Mutating a nanobody against a bacterial CENP-V/GFA domain-containing protein

The target is a bacterial CENP-V/GFA domain-containing protein, or possibly one domain of it, with this sequence: MRPRYSGSCLCGSIRFDVTGPFDGFYLCYCKHCQKDSGSAHAASLFIPPSNIFWHCGQELLTTYRLPGSLHQKSFCQQCGSPVPSLDNQHSFLMVPAGCLDTPILQTPDAKIFVSRQVQWSKGIHHLVEFDELPKGKT

The starting binder is a nanobody (VHH): EVQLVESGGGLVQPGGSLRLSCTASGMTSFLDLMGWYRQAPGNQRELAATIFGERITNYADSVKGRFTISRDKNTVYLQMNSLKPEDTAVYYCHLADVLSDGGVVEYWGQGTQVTVSS

Here is the predicted structure of the unmutated complex.
């Protein structure tokens, strides 16, 4: 009885299932992950490549491999949103947590490369919270 | 600096077994991709088996069901069963830090010979 996760790209053209549990879940604060995600960290899940099933849209997968590095990202060529990525040797699958439509039943195992964490992302748990957009001034 | 020390190669008859080991010294993490590649005379080096972290394994089709990769911290093992003459090759330990924040972080062992012959 393994958990099953549905996922998709932003435009919906790429759809897939991933059979869990995930073997790792990390929040990575390195500079490459900051650039990749456009945020303070990347939330990355790790699982065997055999655990993914692609329903459709695989022809839209684009993978960029950073020259001089082992860093890579896969994304939908239509909408640009991240999708699961295979390493060059097809040895593991990295699943961006945000591309899953099903709630993730595991919590992150650790933060990594926190020595690279940008200052603005520290202490964000103290920010004022709104259930939706802040209302206008009335 | 990471250094990889391999052991366990040798001569074995068809159908026999060998167990390779490789210990990584220096700075390593358990989020590395470790594995074994092999190169037969006249051929290119090819993947045999890899392990990412401690549990995510991958095998070449030619060894699936016969070889088992496992890892204990900084030591990776390759149990090779039901060996065939076509498994004869130099086996190289490989480590790649695929989550590194830059630079080339791949390391190779010196290789250990495995010979399967009557």
């Amino acid at each position: 009885m393994r958990p099953r996760y549905s996922g998709s790209c932003l435009c919906g053209s790429i759809r897939f299932d991933v059979t869990g549990p995930f073997d790792g879940f990390y929040l990575c604060y390195c500079k490459h992950c900051q650039k990749d995600s456009g945020s303070a960290h990347a939330a990355s899940l790790f699982i065997p490549p055999s655990n993914i099933f692609w329903h459709c849209g695989q022809e839209l997968l684009t993978t960029y491999r950073l020259p001089g590095s082992l860093h890579q990202k896969s994304f939908c060529q239509q909408c640009g949103s991240p999708v699961p990525s295979l390493d060059n040797q097809h040895s593991f699958l990295m699943v961006p947590a945000g591309c899953l439509d099903t709630p993730i039943l595991q919590t992150p195992d650790a933060k990594i490369f926190v020595s690279r964490q940008v200052q603005w992302s520290k202490g964000i748990h103290h920010l004022v919270e709104f259930d939706e957009l802040p209302k206008g001034k009335t | 600096e990471v250094q990889l020390v391999e052991s366990g190669g040798g001569l074995v008859q068809p159908g026999g077994s060998l167990r390779l080991s490789c210990t990584a010294s220096g700075m390593t993490s358990f989020l590395d991709l470790m594995g074994w590649y092999r190169q037969a005379p006249g051929n290119q080096r090819e993947l045999a088996a890899t392990i990412f972290g401690e549990r995510i394994t991958n095998y070449a089709d030619s060894v699936k069901g016969r070889f088992t990769i496992s890892r204990d911290k900084n030591t990776v093992y390759l149990q090779m069963n039901s060996l065939k003459p076509e498994d004869t090759a130099v086996y190289y330990c490989h480590l790649a830090d695929v989550l590194s924040d830059g630079g080339v972080v791949e390391y190779w062992g010196q290789g250990t010979q495995v010979t399967v012959s009557s």

Residues are numbered sequentially along each chain, so the nanobody numbers follow no antibody scheme. The structures and binding outcomes here all come from a model, and none has been measured.

The site combines strand, loop and helix residues of the target. From the binder's CDR2, Phe52 and Ile56 lie against target Phe46 and Phe92, with Ile56 also reaching Asp23, Ile47 and Pro48. Binder Arg55 forms a salt bridge with target Asp23. Along the target loop from Gln89 to Phe92 sit binder Leu33, Thr50, Asn58 and the framework residue Leu47.

In CDR1, binder Leu31 meets target Tyr26 and Ile112. In CDR3, Val98 touches target Leu70 and Phe92, and Leu99 touches Phe46. Binder Asp101 hydrogen bonds to the backbone of target Lys31 and His32 and pairs with Arg116. Each variant is compared with the parent sequence, meaning the best design up to that point.

1. Tyrosine in place of Thr50, in CDR2, gives a large predicted loss. The binder's threonine sits against target Ser91 and hydrogen bonds to it. Tyrosine still touches Ser91 and reaches Gln89, but the hydrogen bond is gone. Both side chains carry a hydroxyl, but tyrosine holds it at the far end of a ring, probably too far out for so close a partner. The starting design remains the parent.

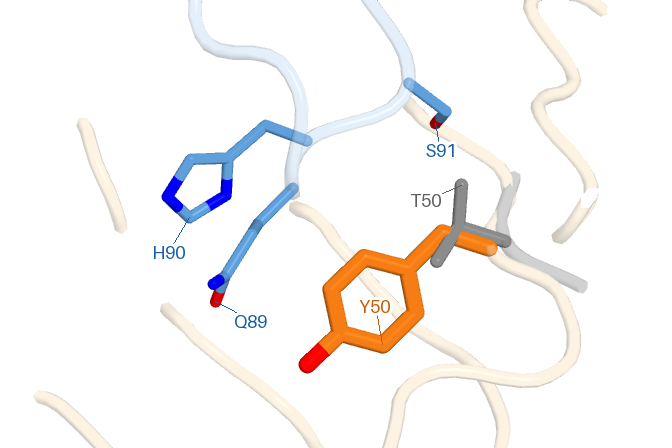
Tyrosine in place of Thr50 beside target Gln89, His90 and Ser91, with the old side chain gray, the new one orange and target residues blue. In every panel, a dashed line is a polar contact in that particular model; some don't hold up in repeat predictions, and the text doesn't count them.

2. This variant has glycine in place of Arg55 in CDR2 and valine in place of Ser100 in CDR3, and it is far less likely to bind, by the model. In the parent, Arg55 holds target Asp23 through a salt bridge and a backbone hydrogen bond, while Ser100 only grazes target His32 and Phe113. The variant cannot be placed reliably, so its contacts are unknown. Removing the charged partner of Asp23 is a plausible cause, but the valine could also contribute. Neither mutation is kept.

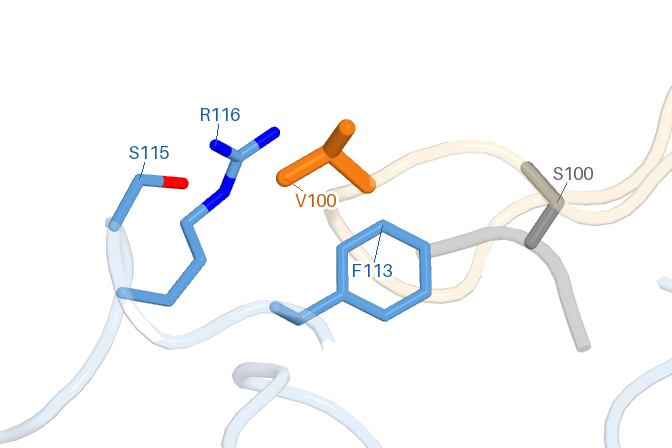
Valine in place of Ser100, with the variant laid onto the earlier pose near target Phe113, Ser115 and Arg116.

3. With leucine in place of Phe52, in CDR2, the predicted effect is strongly negative. The original ring rests against target Phe46 and Phe92, forming an aromatic cluster, and without it the model finds no convincing arrangement of the complex. Leucine is hydrophobic too, which suggests that this spot needs the size or flat face of a ring. Phe52 stays.

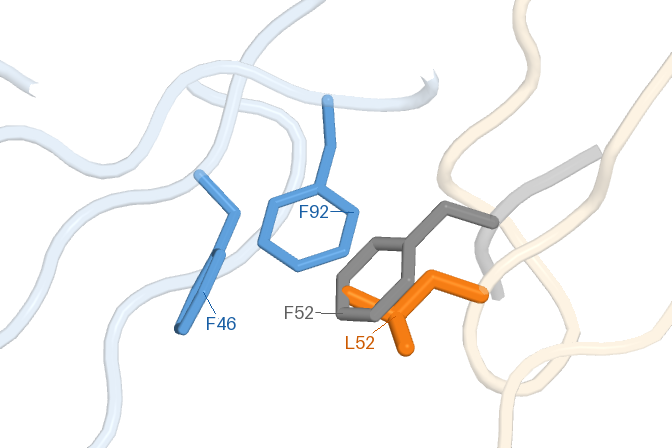
Leucine in place of Phe52, with target Phe46 and Phe92.

4. Aspartate in place of Thr50, together with tryptophan in place of Ser100, produces a large predicted loss. The parent's Thr50 hydrogen bonds to target Ser91 and its Ser100 skims His32 and Phe113, but the variant's docking is too uncertain to read. Aspartate may bury a charge against the Ser91 loop, and tryptophan may be too bulky for the space a serine occupies. Either could account for the result, and both are dropped.

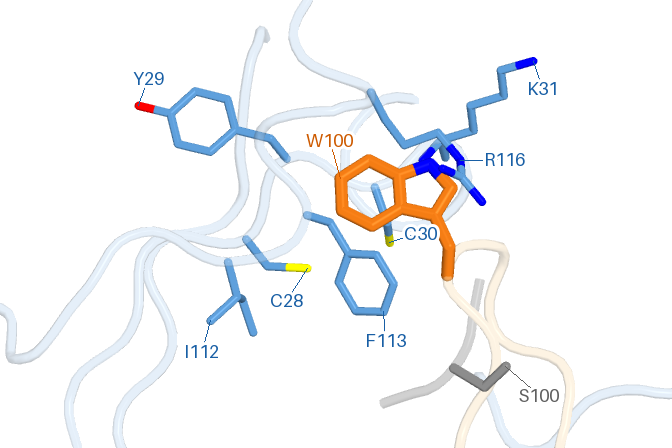
Tryptophan in place of Ser100, with the variant laid onto the earlier pose near target Cys30, Lys31, Phe113 and Arg116.

5. Serine in place of Gly103, in CDR3, makes the nanobody much less likely to bind, by the model. Locally little changes: glycine brushes target Gly68 and Ser69, and serine brushes Gly68. The backbone of binder Gly102 even gains a hydrogen bond to Ser69. Farther away, however, the Arg55 salt bridge to target Asp23 disappears, as do the contacts of binder Leu47 with Gln89 and Val98 with Phe92. Glycine allows backbone angles that other residues resist, so the serine may reshape CDR3 and shift the whole binder. The parent is unchanged.

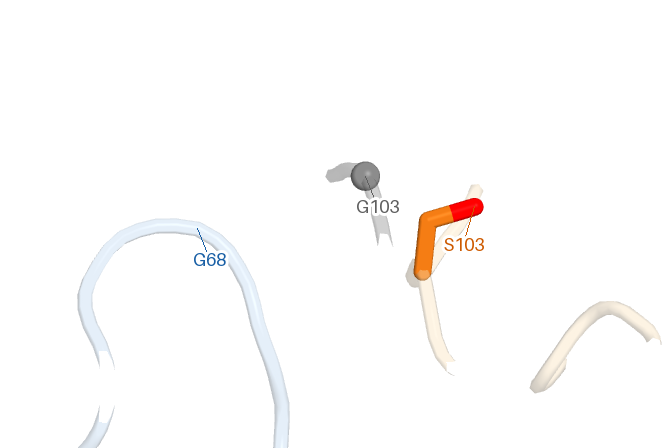
Serine in place of Gly103, next to target Gly68.

6. Isoleucine in place of Leu99, in CDR3, brings a predicted gain. Leucine touches target Phe46, while isoleucine keeps that contact and also reaches Ile112 and Phe113. The two side chains have the same size, but isoleucine branches closer to the backbone, a shape that seems to fit this hydrophobic patch better. This variant becomes the parent sequence.

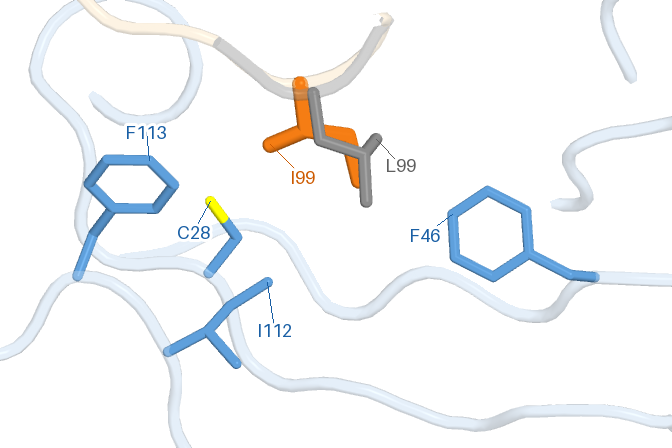
Isoleucine in place of Leu99, among target Cys28, Phe46, Ile112 and Phe113.

7. For tryptophan in place of Val98, in CDR3, the predicted effect is negative. In this parent the valine rests on target Phe92, whereas tryptophan lies against Leu70 instead. Binder Ile99 also loses Phe46, and both Leu47 and Asn58 lose their hold on target Gln89. The large ring probably cannot fit where valine does, and it appears to displace other contacts in finding room. Val98 is retained.

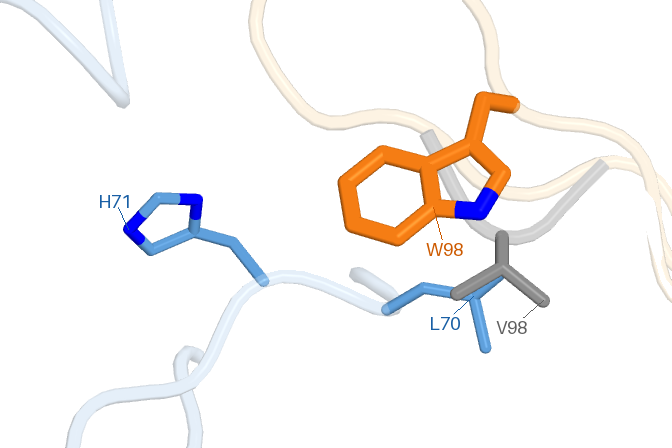
Tryptophan in place of Val98, with the old binder laid onto the new pose beside target Leu70 and His71.

8. Combining asparagine in place of Leu33 in CDR1 with valine in place of Thr50 leads to a large predicted loss. Both original residues face target Ser91, the leucine through close contact and the threonine through a hydrogen bond. The model gives no trustworthy placement for the variant. Asparagine makes a hydrophobic position polar, and valine keeps threonine's shape without its hydroxyl, so either may spoil the fit to this loop. The pair is discarded.

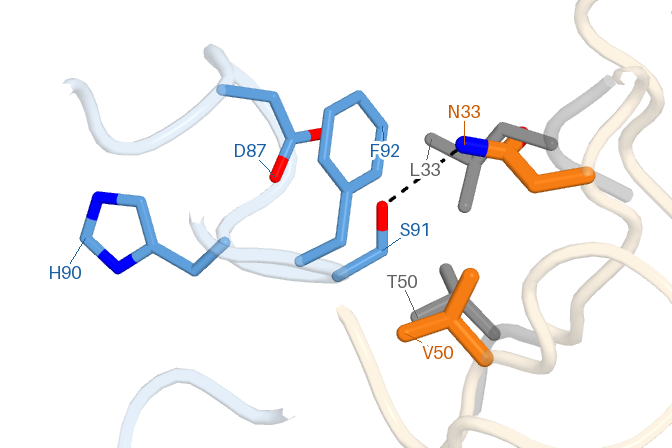
Asparagine in place of Leu33 and valine in place of Thr50, with target Asp87, His90, Ser91 and Phe92.

9. A variant with phenylalanine in place of Leu31, in CDR1, is less likely to bind, by the model. Leucine touches target Tyr26 in this parent, and phenylalanine adds Phe46 and Ile112 to that. The contacts do not explain the loss, although the ring might crowd a patch that binder Ile99 already occupies. Touching more of the target does not guarantee a better prediction, and Leu31 stays.

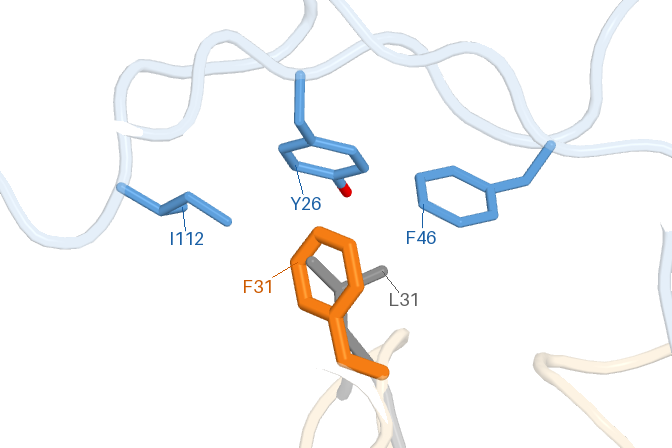
Phenylalanine in place of Leu31, with target Tyr26, Phe46 and Ile112.

10. Threonine in place of Val104 and proline in place of Val105, both in CDR3, together give a predicted gain. Position 104 has no lasting contact with the target before or after, and proline lies against target Leu70 just as valine does. Elsewhere, binder Leu33 picks up target Phe92. Proline may stiffen the loop in a useful shape, and threonine may suit an exposed position, but their effects cannot be separated. Both are carried into the new parent sequence.

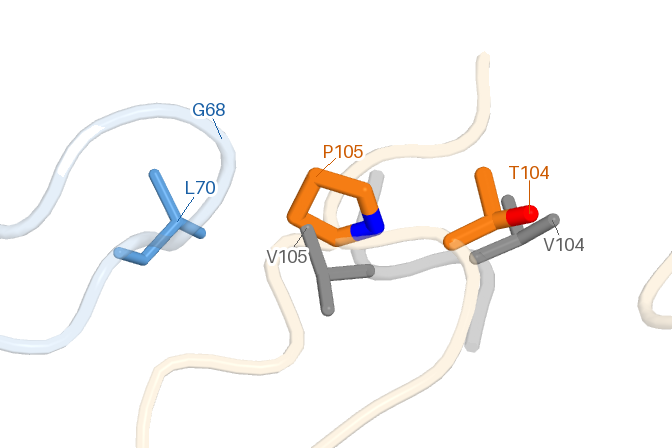
Threonine in place of Val104 and proline in place of Val105, near target Gly68 and Leu70.

11. With valine in place of Leu33 and aspartate in place of Ile99, the result is a predicted loss. Valine preserves the leucine's contacts with target Ser91 and Phe92. Aspartate stays near Phe113 but gives up Phe46, which binder Leu31 now touches. Binder Leu47, Asn58 and Val98 also come away from target Gln89, Ser91 and Leu70, respectively. A carboxylate is a poor match for a hydrophobic patch, making it the likelier culprit, though the valine is not cleared. Neither mutation goes forward.

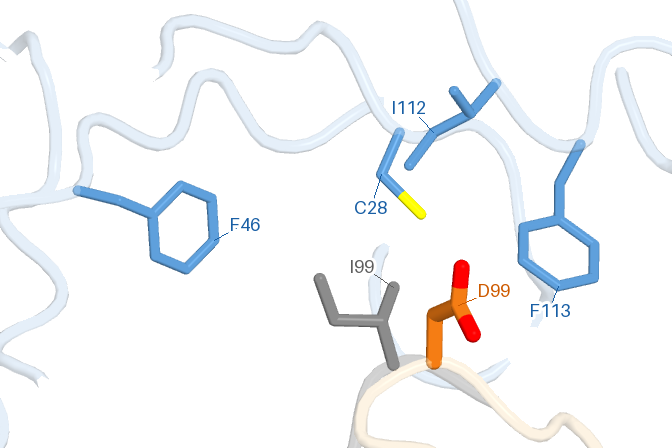
Aspartate in place of Ile99, among target Cys28, Phe46, Ile112 and Phe113.

12. Asparagine in place of Ile99, on its own, has a negative predicted effect. Like aspartate, it keeps target Phe113 and loses Phe46. In addition, binder Asn58 loses a hydrogen bond to the backbone of target His90, and Asp101 loses contact with target His32. Since a neutral amide also does worse, charge is unlikely to be the whole problem, and the position seems to need a nonpolar side chain that reaches Phe46. Ile99 is kept.

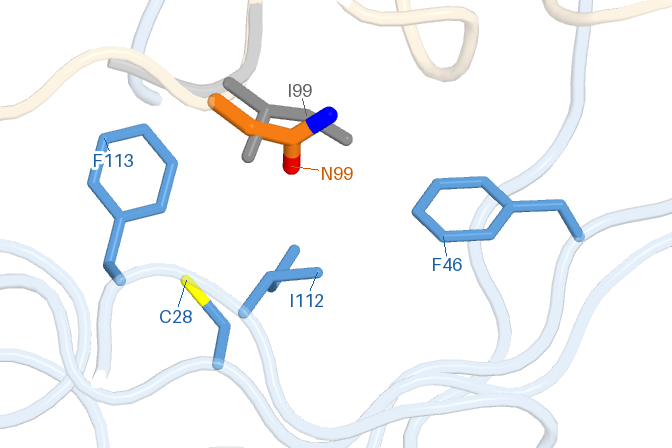
Asparagine in place of Ile99, among target Cys28, Phe46, Ile112 and Phe113.

13. Glycine in place of Phe52 leaves the nanobody far less likely to bind, by the model. No side chain remains to meet target Phe46 and Phe92, and no dependable binding geometry emerges. Together with the leucine result, this points to the ring as an anchor of the interface. The parent keeps its phenylalanine.

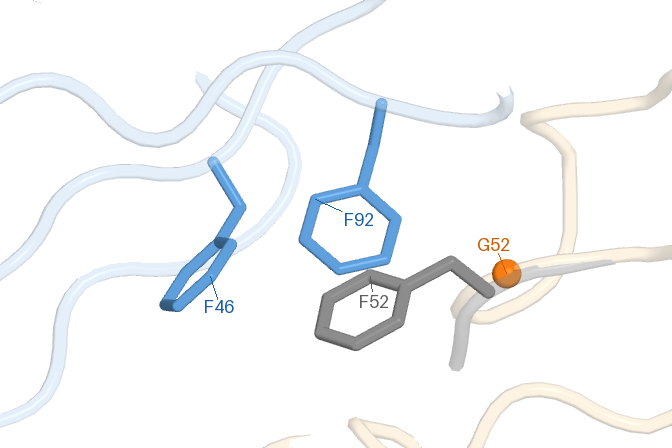
Glycine in place of Phe52, with target Phe46 and Phe92.

14. Asparagine in place of the binder's Asp32, in CDR1, yields a predicted gain. Neither side chain makes a consistent contact with the target, and the only change noted elsewhere is that binder Asn58 loses its hydrogen bond to the His90 backbone. The contacts therefore leave the gain unexplained. Removing a negative charge might help indirectly, through the shape of the loop or the electrostatics of the binding face. This variant becomes the parent sequence.

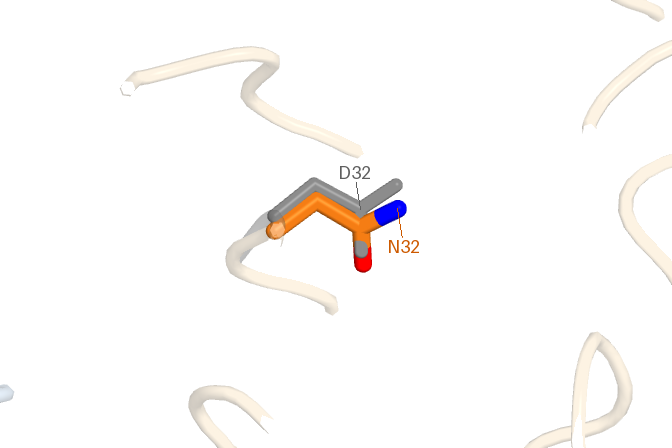
Asparagine in place of Asp32, with no target residue close enough to be drawn.

15. The predicted effect of valine in place of Leu33 plus leucine in place of Ile56, in CDR2, is negative. Valine keeps target Phe92 but trades Ser91 for Gln89. Leu56 meets the same target residues as isoleucine: Asp23, Phe46, Ile47, Pro48 and Phe92. Binder Asn58 shifts from Ser91 to His90. These conservative mutations may slightly misalign the binder on the Ser91 loop, but neither can be blamed individually. Both are set aside.

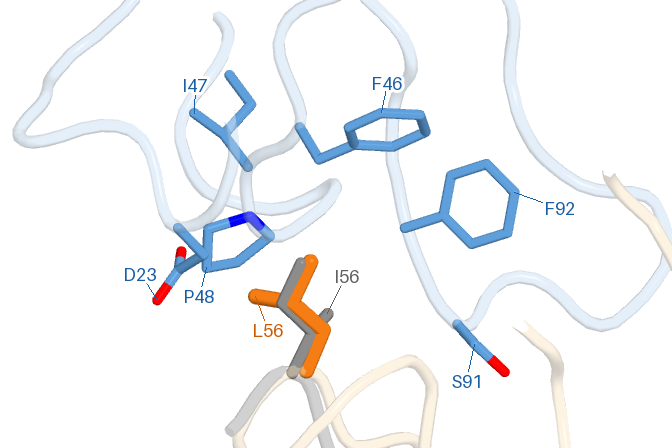
Leucine in place of Ile56, surrounded by target Asp23, Phe46, Ile47, Pro48, Ser91 and Phe92.

16. Valine in place of Thr50, paired with aspartate in place of Glu106 in CDR3, gives a large predicted loss. Valine cannot make the threonine's hydrogen bond and hardly reaches target Ser91. The shorter aspartate no longer holds the contact that glutamate makes with target Leu70. Binder Leu47 and Asn58 also slip off Gln89 and Ser91. Every variant that replaces Thr50 has fared much worse, which suggests its hydroxyl matters, although the aspartate may share the blame here. The parent stands.

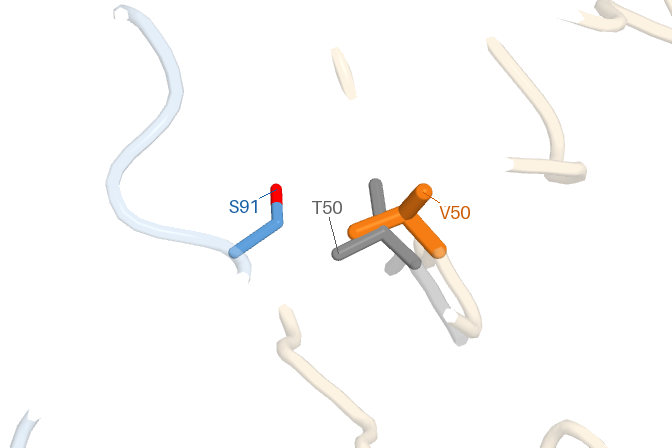
Valine in place of Thr50, facing target Ser91.

17. Phenylalanine in place of Leu31 with alanine in place of Asn58, in CDR2, is less likely to bind, by the model. The ring again adds target Phe46 to the contact with Tyr26. Alanine still touches Ser91 but lacks the hydrogen bond that asparagine makes to the backbone of target Gln89. Binder Thr50 settles against Ser91, while Leu47 loses Gln89. Phe31 was already unfavorable alone in an earlier parent, so the cost of the alanine is unclear. Neither is adopted.

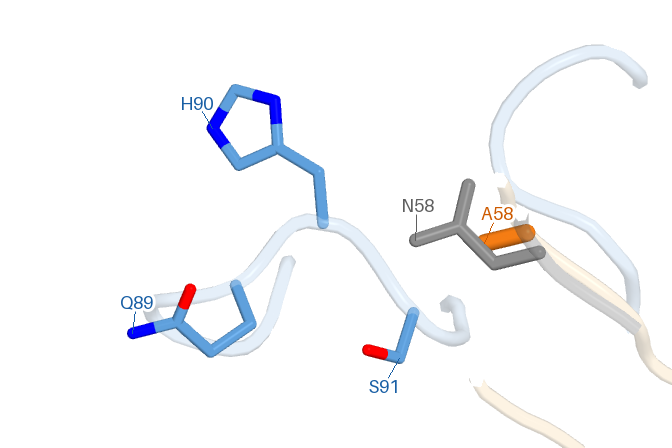
Alanine in place of Asn58, beside target Gln89, His90 and Ser91.

18. Phenylalanine in place of Leu31, now with leucine in place of Pro105, has a strongly negative predicted effect. The ring spreads over target Tyr26, Phe46 and Ile112, while Leu105 fails to keep the proline's contact with Leu70. Binder Thr104 gains a hydrogen bond to the Leu70 backbone, but Leu33 and Val98 both lose target Phe92, and Ile99 loses Phe46. The drop is larger than with Phe31 alone, hinting that proline helps organize CDR3, though that comparison involves different parents. Both mutations are rejected.

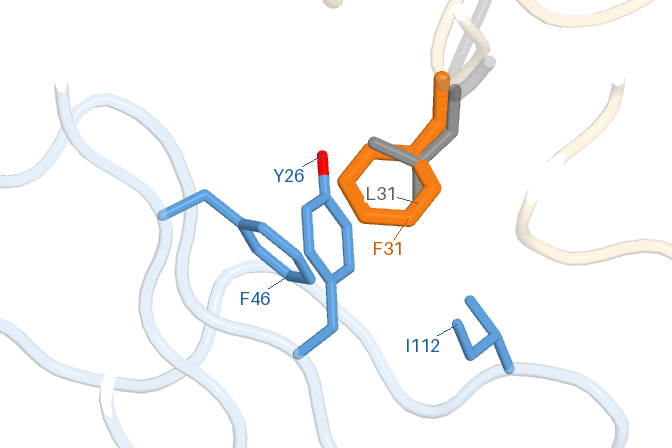
Phenylalanine in place of Leu31, with target Tyr26, Phe46 and Ile112.

The best design overall is variant 14, which carries asparagine in place of Asp32, isoleucine in place of Leu99, threonine in place of Val104 and proline in place of Val105. It shows a large predicted gain over the start, and the model is confident in its interface.

Its sequence is: EVQLVESGGGLVQPGGSLRLSCTASGMTSFLNLMGWYRQAPGNQRELAATIFGERITNYADSVKGRFTISRDKNTVYLQMNSLKPEDTAVYYCHLADVISDGGTPEYWGQGTQVTVSS

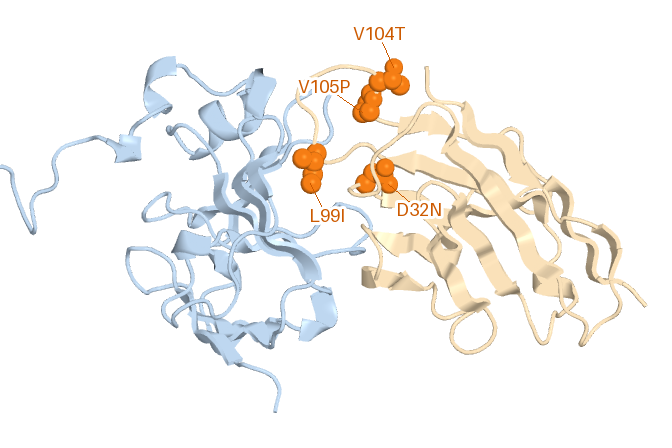
The whole final complex, with the target pale blue, the binder pale orange and the side chains that differ from the start as orange spheres.

The predictions favor a binder that covers target Phe46 and Phe92 with well-fitted hydrophobic side chains: an aromatic ring at binder position 52, isoleucine at 99 and a compact valine at 98, supported by Leu33 and Ile56. At target Ser91 they favor threonine at position 50, probably for its short-range hydrogen bond, with Asn58 and Leu47 alongside at Gln89.

Around that core, the best design keeps salt bridges from binder Arg55 to target Asp23 and from Asp101 to Arg116, though neither residue was mutated on its own. It also keeps Leu31 against target Tyr26, and Pro105 and Glu106 against Leu70. The model prefers glycine at 103 and, for unclear reasons, asparagine over aspartate at 32.

By these predictions, the things to avoid are shrinking Phe52, replacing Thr50 or Gly103, making position 99 polar, and putting larger rings at 31 or 98, even where they reach new target residues.